# Antibody loop replacements against a Nitrososphaerota tRNA synthetase domain protein

The starting design is an antibody Fv modelled against a methionyl/leucyl tRNA synthetase domain-containing protein from Nitrososphaerota.

Target, possibly a single domain: MRTPNISCKIEITSSINPSEDPQKIETAILNIFPSAKIKIDNFSITSNSKDLNLLEKIYDVIHLNQSQKIYQRQLEKNLDNDSTWFYLNKQAALVGTVVLCEEADESPLGPIKVVLTSPNIDSILDWLILPN

Starting Fv: VH: QVQLVQSGGGVVQPRRSLRLSCAASGFTLGENNMHWVRQAPGKGLEWVAVIFGYIGATYYADSVKGRFTVSRDNSKNTLYLQMNSLRAEDTSVYYCARLPKNQRKRSPNKPPSYTWGQGTLVTVSS VL: QPVLTQPPSASGSPGQRVTISCSGSSSDFEDYYINWYQQLPGTAPKLLIYSNDKRPSGVPDRFSGSKSGTSASLAISGLQSEDEAVYYCAASEGILQISVVFGGGTKLTVL

This is the structural model for those sequences.
């Protein structure tokens, strides 16, 4: 994976429901985003980064032929000014599997939300989605 | 002022090579997706190739794949089209262009950037 | 790749409204974005409409675009003699513009 020289903020968030162990949510995030710096608050787990290498597993999954179109649709659907976002299944992430959710309720205890923000957001999407 | 100025056209024999140049001013070429579009005399527009901004990925129409190569020199803010193994059907006016990005949900407060060069005639005759 | 079909010609008198059609050959035409270009003789194409129905700055509002089903249309109201040109529709999928397909063009004559 070669990263472009483009400024991009990556925000990863997940809610903490009363029945959830925050350590398991942290594990789920770190399974998909190994270099993430985790911050745990009362009701949420967050990570912020400007390092596109954080997206390596996402990039790898997208570049499987069957995944590019569904990610493209979600990223386009959610595109607003300089930002877009997508959901990942939190329980799949706990076992190291990347599963895109189109809606938040497809993840039973809420999803992992990934927000991308860049003044060059179109070029970030090109990098993520263009076939090899 | 935003401008694309083209050069390098001319008459060339079949199976020979030619390189077209497209110099950009008023914007950073390497940060933009740049396209080549051609038009045979008296015919319609035909997309030829693209080089993507930043990442530099290139894609080609089937009619030119393997024979044409898009490149850029970001230090000169210049786009190139290397045309090898030229054929009579490659005879066209060649345009370099920055084509508008599609918008679904985006606010109109970011109008699309687009620019066309003046065109360069390439004639392939035996 | 879709094939875009346009009528080879159209005509109208000054002040009238003219519509130019652009038909897609494939069932996935709804997934494509349609741009419209004007080409005056001896000049590069000029963008009139992007993303189906949006006008760039500097294009008069008498030019409008629409897309429905397997068809897109360019409408020109208040027709003027300087509107005599060739008009092309062009299609690309999503926000990516890996390839662009052009229609065959419609030559508009102002009577």
């Amino acid at each position: 994976m070669r990263t472009p020289n483009i400024s991009c903020k990556i925000e990863i968030t997940s809610s903490i429901n009363p029945s959830e162990d925050p350590q398991k949510i942290e594990t789920a995030i770190l399974n998909i985003f190994p270099s993430a710096k985790i911050k745990i608050d009362n009701f949420s787990i967050t990570s912020n980064s400007k390092d596109l290498n954080l997206l390596e597993k996402i990039y790898d999954v997208i570049h499987l032929n069957q995944s590019q179109k569904i990610y493209q649709r979600q990223l386009e659907k959610n595109l607003d000014n300089d930002s877009t976002w997508f959901y990942l299944n939190k329980q799949a992430a706990l076992v190291g599997t990347v599963v895109l959710c189109e809606e938040a309720d497809e993840s039973p205890l809420g999803p992992i939300k990934v927000v991308l923000t860049s003044p060059n957001i179109d070029s970030i999407l090109d990098w993520l989605i263009l076939p090899n | 002022q935003v401008q694309l100025v083209q050069s390098g056209g001319g008459v060339v024999q079949p199976r020979r090579s030619l390189r077209l140049s497209c110099a950009a001013s008023g914007f950073t070429l390497g940060e933009n997706n740049m396209h080549w579009v051609r038009q045979a005399p008296g015919k319609g527009l035909e997309w030829v190739a693209v080089i993507f901004g930043y990442i530099g990925a290139t894609y080609y129409a089937d009619s030119v794949k393997g024979r044409f190569t898009v490149s850029r020199d970001n230090s000169k803010n210049t786009l190139y089209l290397q045309m090898n193994s030229l054929r009579a059907e490659d005879t066209s006016v060649y345009y370099c262009a920055r084509l508008p990005k599609n918008q679904r949900k985006r606010s109109p407060n970011k109008p699309p950037s687009y620019t066309w060069g003046q065109g360069t005639l390439v004639t392939v005759s035996s | 790749q879709p094939v875009l079909t346009q009528p080879p010609s159209a005509s109208g008198s000054p002040g009238q409204r003219v519509t130019i059609s652009c038909s897609g050959s494939s069932s996935d035409f709804e997934d494509y974005y349609i741009n419209w270009y004007q080409q005056l003789p001896g000049t590069a194409p000029k963008l009139l409409i992007y993303s189906n129905d949006k006008r760039p700055s500097g294009v008069p509002d008498r030019f409008s675009g629409s897309k429905s089903g397997t068809s897109a249309s360019l409408a020109i109201s208040g027709l003027q003699s300087e509107d005599e040109a060739v008009y092309y529709c062009a299609a690309s999928e999503g926000i990516l513009q890996i390839s662009v397909v052009f229609g065959g063009g419609t030559k508009l004559t102002v009577l």

Antibody residues carry H: or L: for the heavy or light chain, target residues have no prefix, and numbering is sequential along each chain. All structures and outcomes here are computed from predicted interfaces, not measured.

The Fv sits across the target's 121–129 helix and its neighbours. In CDR-H2, H:F52 rests against D126 and L130, while H:Y54 meets I6, N120 and S123. CDR-H3 forms salt bridges with D82, D122 and D126, and CDR-L3 lays aliphatic side chains against L125, I129 and L130.

## H:R104K

H:R104, in CDR-H3, only grazes E76. Replacing it with lysine is predicted to be advantageous, and this mutant becomes the current lead. The lysine keeps the positive charge but has no steady partner, so the contacts do not explain the gain.

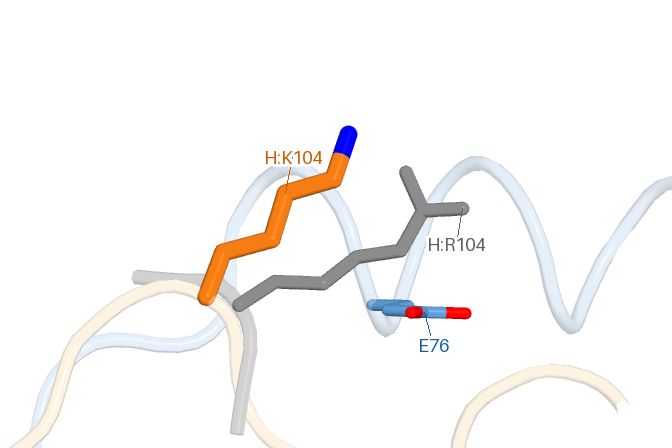
H:R104K near E76, with the old side chain gray, the new one orange and target residues blue. Only one of the repeated predictions is pictured each time, with dashes for its possible hydrogen bonds; some don't hold up in repeat predictions, and the text doesn't count them.

## L:Y33F

L:Y33, in CDR-L1, hydrogen-bonds to E76. Removing its hydroxyl is predicted to be tolerated, leaving the lead unchanged. Phenylalanine merely brushes E76, which suggests that the hydrogen bond itself contributes little.

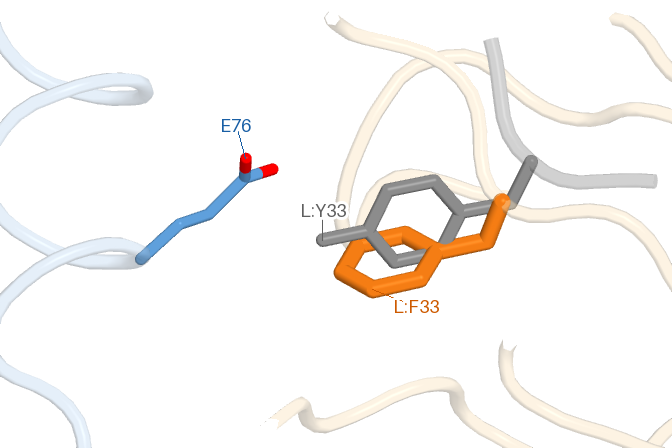
L:Y33F beside E76.

## L:E93D/L:L96Y

In CDR-L3, L:E93 forms a salt bridge with K69, and L:L96 nestles among Q72, D126, I129 and L130. The pair of replacements is predicted to be severely damaging and is dropped.

The shorter aspartate loses the bridge, while the tyrosine keeps I129 but otherwise shifts to Q68 and P131. H:Y59 also loses L130. Poor reach or excess bulk could be responsible, and this mutant cannot separate them.

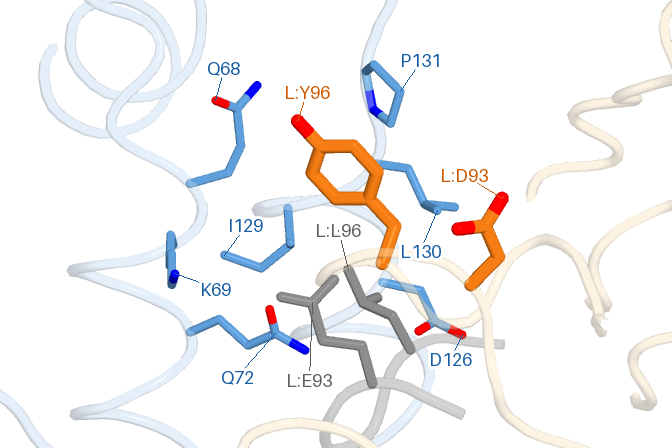
L:E93D/L:L96Y with Q68, K69, Q72, D126, I129, L130 and P131.

## L:L96F

Here the same leucine, lying against Q72, D126, I129 and L130, is replaced alone. Phenylalanine is predicted to be damaging, so leucine stays. The ring gains L125 but gives up L130, and H:Y59 again loses that residue too. A flat ring probably fits this spot less well than a branched chain, although both are hydrophobic.

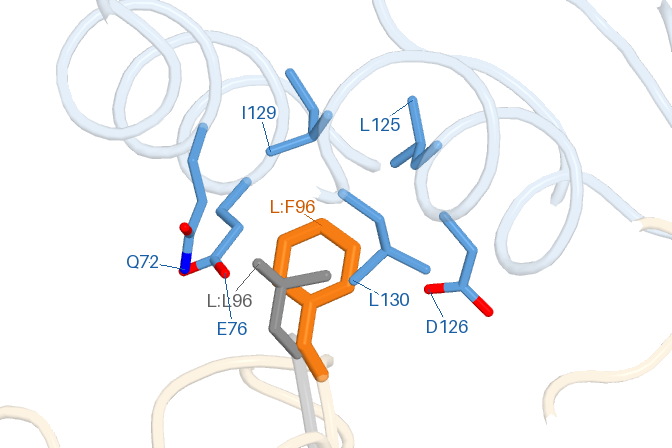
L:L96F among Q72, E76, L125, D126, I129 and L130.

## H:Y54V/H:K101Y

H:Y54 touches I6 and S123 and hydrogen-bonds to N120. In CDR-H3, H:K101 lies along D122 and pairs with D126. This mutant is predicted to be strongly damaging, and the lead stands.

Valine retains I6 and S123 without the N120 bond, and the new tyrosine retains D122 without the salt bridge. Losing a positive charge beside two aspartates is a plausible cost, though the smaller side chain at H:54 may share the blame.

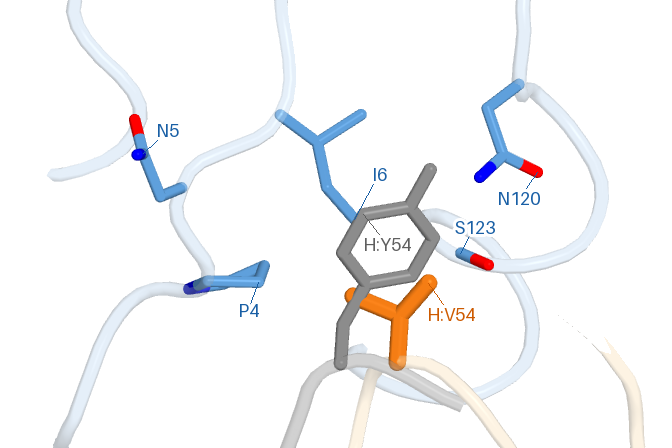
H:Y54V with I6, N120 and S123.

## H:Y54F

This replacement keeps the ring against I6 and S123 but removes the hydroxyl from the tyrosine that bonds to N120. It is predicted to be tolerated, without displacing the lead. Phenylalanine touches all three residues, so aromatic packing appears sufficient here.

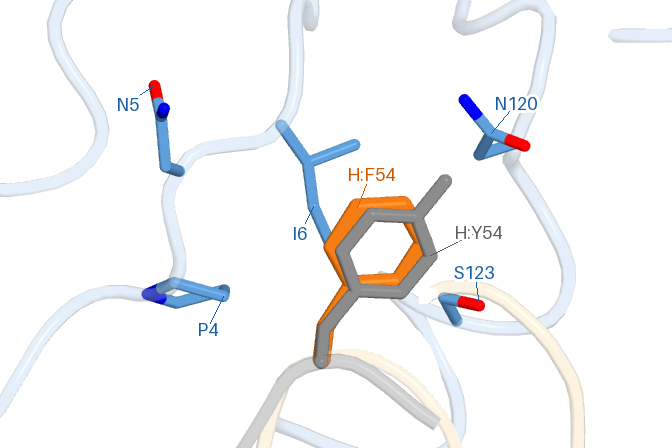
H:Y54F next to I6, N120 and S123.

## H:Y59H

H:Y59, in CDR-H2, covers L130 and hydrogen-bonds to the backbone of P131. Histidine is predicted to be highly damaging and is not kept. It makes no lasting target contact, probably because its smaller, more polar ring neither reaches as far nor suits the leucine surface.

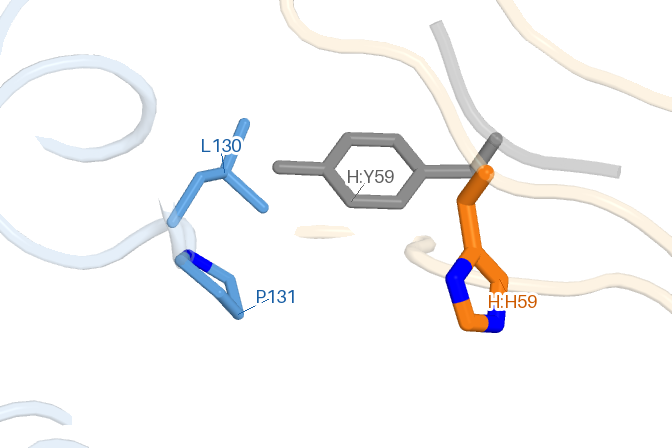
H:Y59H beside L130 and P131.

## H:Q103R

H:Q103 sits in CDR-H3 with no steady hold on the target. Arginine here is predicted to be advantageous and joins H:R104K in the current lead.

The new side chain lies against L79, hydrogen-bonds to the N81 backbone and forms a salt bridge with D122. Its length and charged tip likely let one residue engage both the target loop and the neighbouring acidic helix.

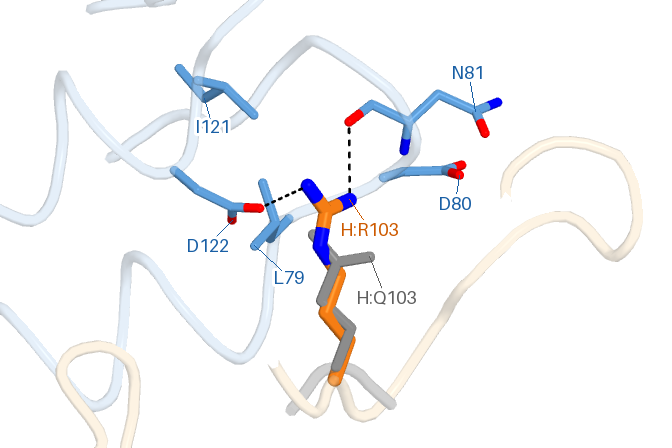
H:Q103R with L79, D80, N81, I121 and D122.

## L:I98Y

In the current lead, L:I98 of CDR-L3 touches L130. A tyrosine is predicted to be tolerated but is not carried forward. It contacts both L130 and P131, suggesting that there is room for a ring but little to gain from one.

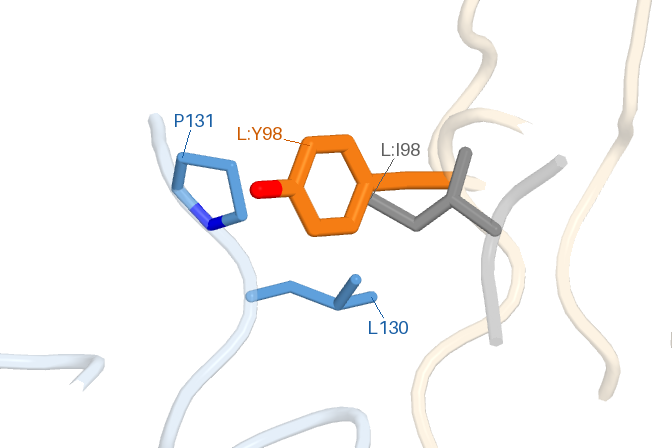
L:I98Y near L130 and P131.

## H:N33K/H:K101R

Both original residues engage D126: H:N33 of CDR-H1 through a hydrogen bond, and H:K101, which also touches D122, through a salt bridge. Together the replacements are predicted to be advantageous, and both enter the current lead.

Arginine keeps the contacts at H:101, whereas H:K33 finds no stable partner. Elsewhere, H:K110 gains N81, H:Y59 loses its P131 bond and L:I98 leaves L130. Extra positive charge near an acidic surface, or arginine's broader hydrogen-bonding group, might help, but the contacts do not settle it and neither replacement can be credited alone.

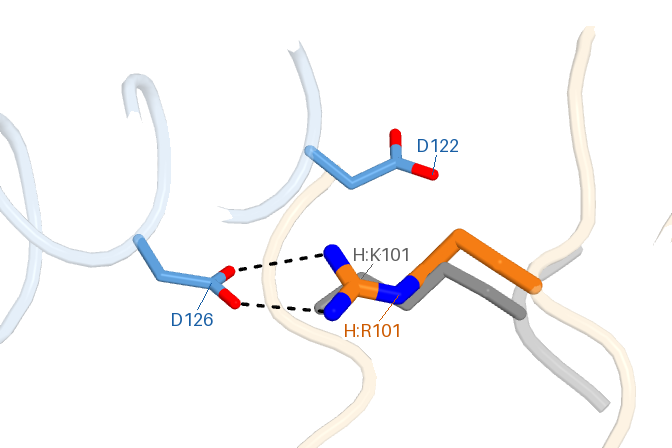
H:K101R with D122 and D126.

## L:Y33G

L:Y33 now both leans on E76 and hydrogen-bonds to it. Glycine is predicted to be severely damaging, so tyrosine remains. The position loses contact, and despite new polar interactions elsewhere, CDR-H3 gives up the H:R103 bond to N81 and the H:K105 contact with D80. Since phenylalanine was tolerated earlier, the ring may support the surrounding loops. Glycine's flexibility could add to the cost.

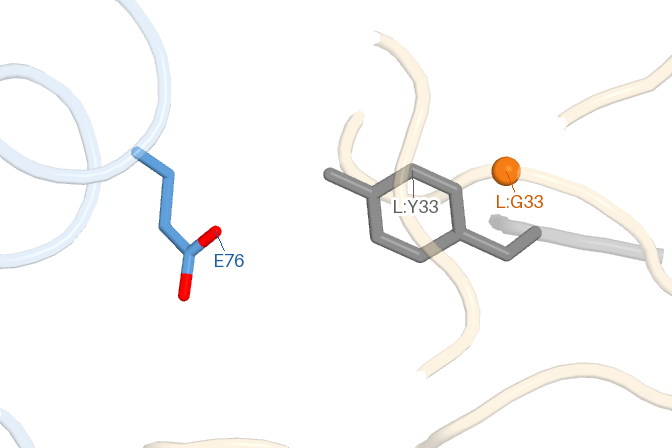
L:Y33G beside E76.

## H:A57V

H:A57, in CDR-H2, makes only glancing contact with L130. Valine is predicted to be tolerated, and the lead keeps alanine. The larger side chain just skims P131 and N132, as might be expected at the rim of an interface.

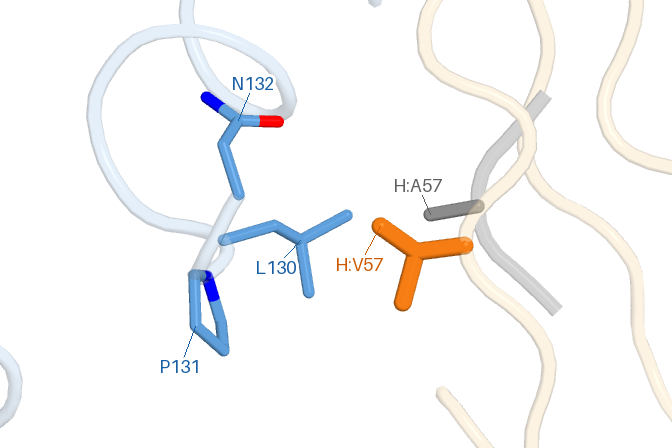
H:A57V near L130, P131 and N132.

## H:Y54S/L:L96Y

In the lead, H:Y54 engages I6, N120 and S123, while L:L96 sits against D126, I129 and L130. Replacing both is predicted to be very damaging, and neither change is kept.

Serine holds only I6, the tyrosine trades D126 for Q72, and H:Y59 slips off L130. That last loss accompanies every aromatic tried at L:96, although the missing ring at H:54 may also matter.

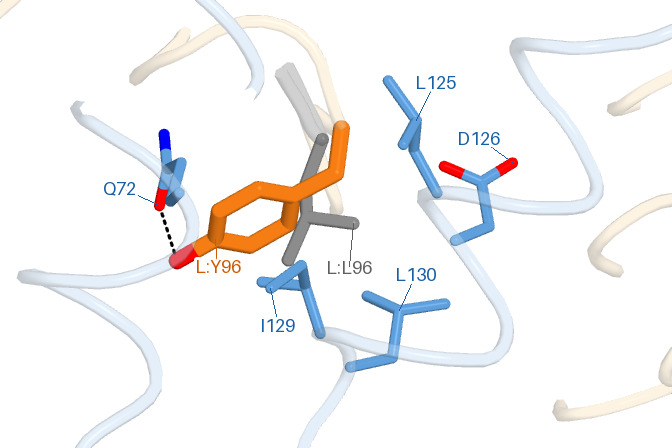
L:L96Y among Q72, L125, D126, I129 and L130.

## H:Y54N/L:Y33N

Two tyrosines become asparagines: H:Y54, against I6, N120 and S123, and L:Y33, against E76. The combination is predicted to be strongly damaging and is discarded. H:N54 still touches I6 and S123, with its hydrogen bond moving to S123, while L:N33 loses its hold on the target. Small polar groups apparently cannot stand in for both rings, though the cost of each is unresolved.

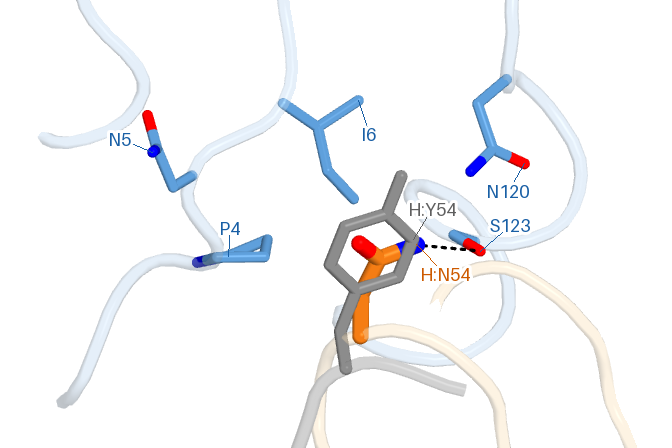
H:Y54N with I6, N120 and S123.

## The final design: H:N33K/H:K101R/H:Q103R/H:R104K

The best design overall carries four heavy-chain replacements. It is predicted to be far better than the start, and its interface is modelled with confidence.

Final Fv: VH: QVQLVQSGGGVVQPRRSLRLSCAASGFTLGENKMHWVRQAPGKGLEWVAVIFGYIGATYYADSVKGRFTVSRDNSKNTLYLQMNSLRAEDTSVYYCARLPRNRKKRSPNKPPSYTWGQGTLVTVSS VL: QPVLTQPPSASGSPGQRVTISCSGSSSDFEDYYINWYQQLPGTAPKLLIYSNDKRPSGVPDRFSGSKSGTSASLAISGLQSEDEAVYYCAASEGILQISVVFGGGTKLTVL

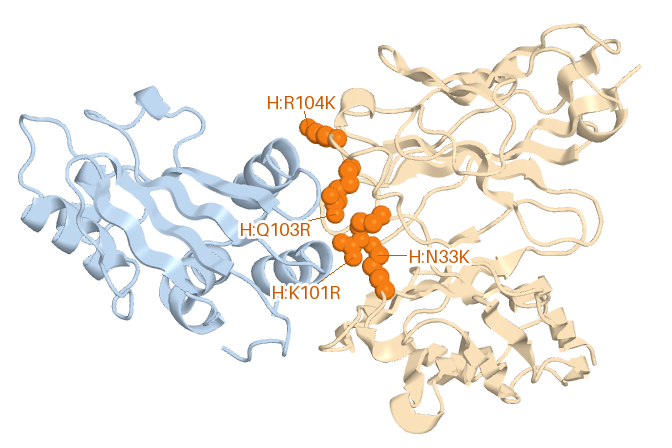
The final complex, with the target pale blue, the binder pale orange and side chains that differ from the start as orange spheres.

## What this target wants

The predictions favor long, positively charged CDR-H3 side chains facing the target's acidic residues: H:R103 at D122, H:R101 at D126 and the unchanged H:K110 at D82. Lysine is preferred to arginine at H:104, for reasons that remain unclear.

Around I129 and L130, they favor well-fitted hydrophobic packing, with leucine at L:96 and tyrosine at H:59 alongside the untested H:F52. Either tyrosine or phenylalanine serves at H:54 and L:33, while H:57 and L:98 accept the larger residues tried without benefit.

They argue against aromatics at L:96, histidine at H:59 and glycine at L:33. Small residues at H:54, tyrosine at H:101 and aspartate at L:93 also look risky, but that evidence comes only from double mutants.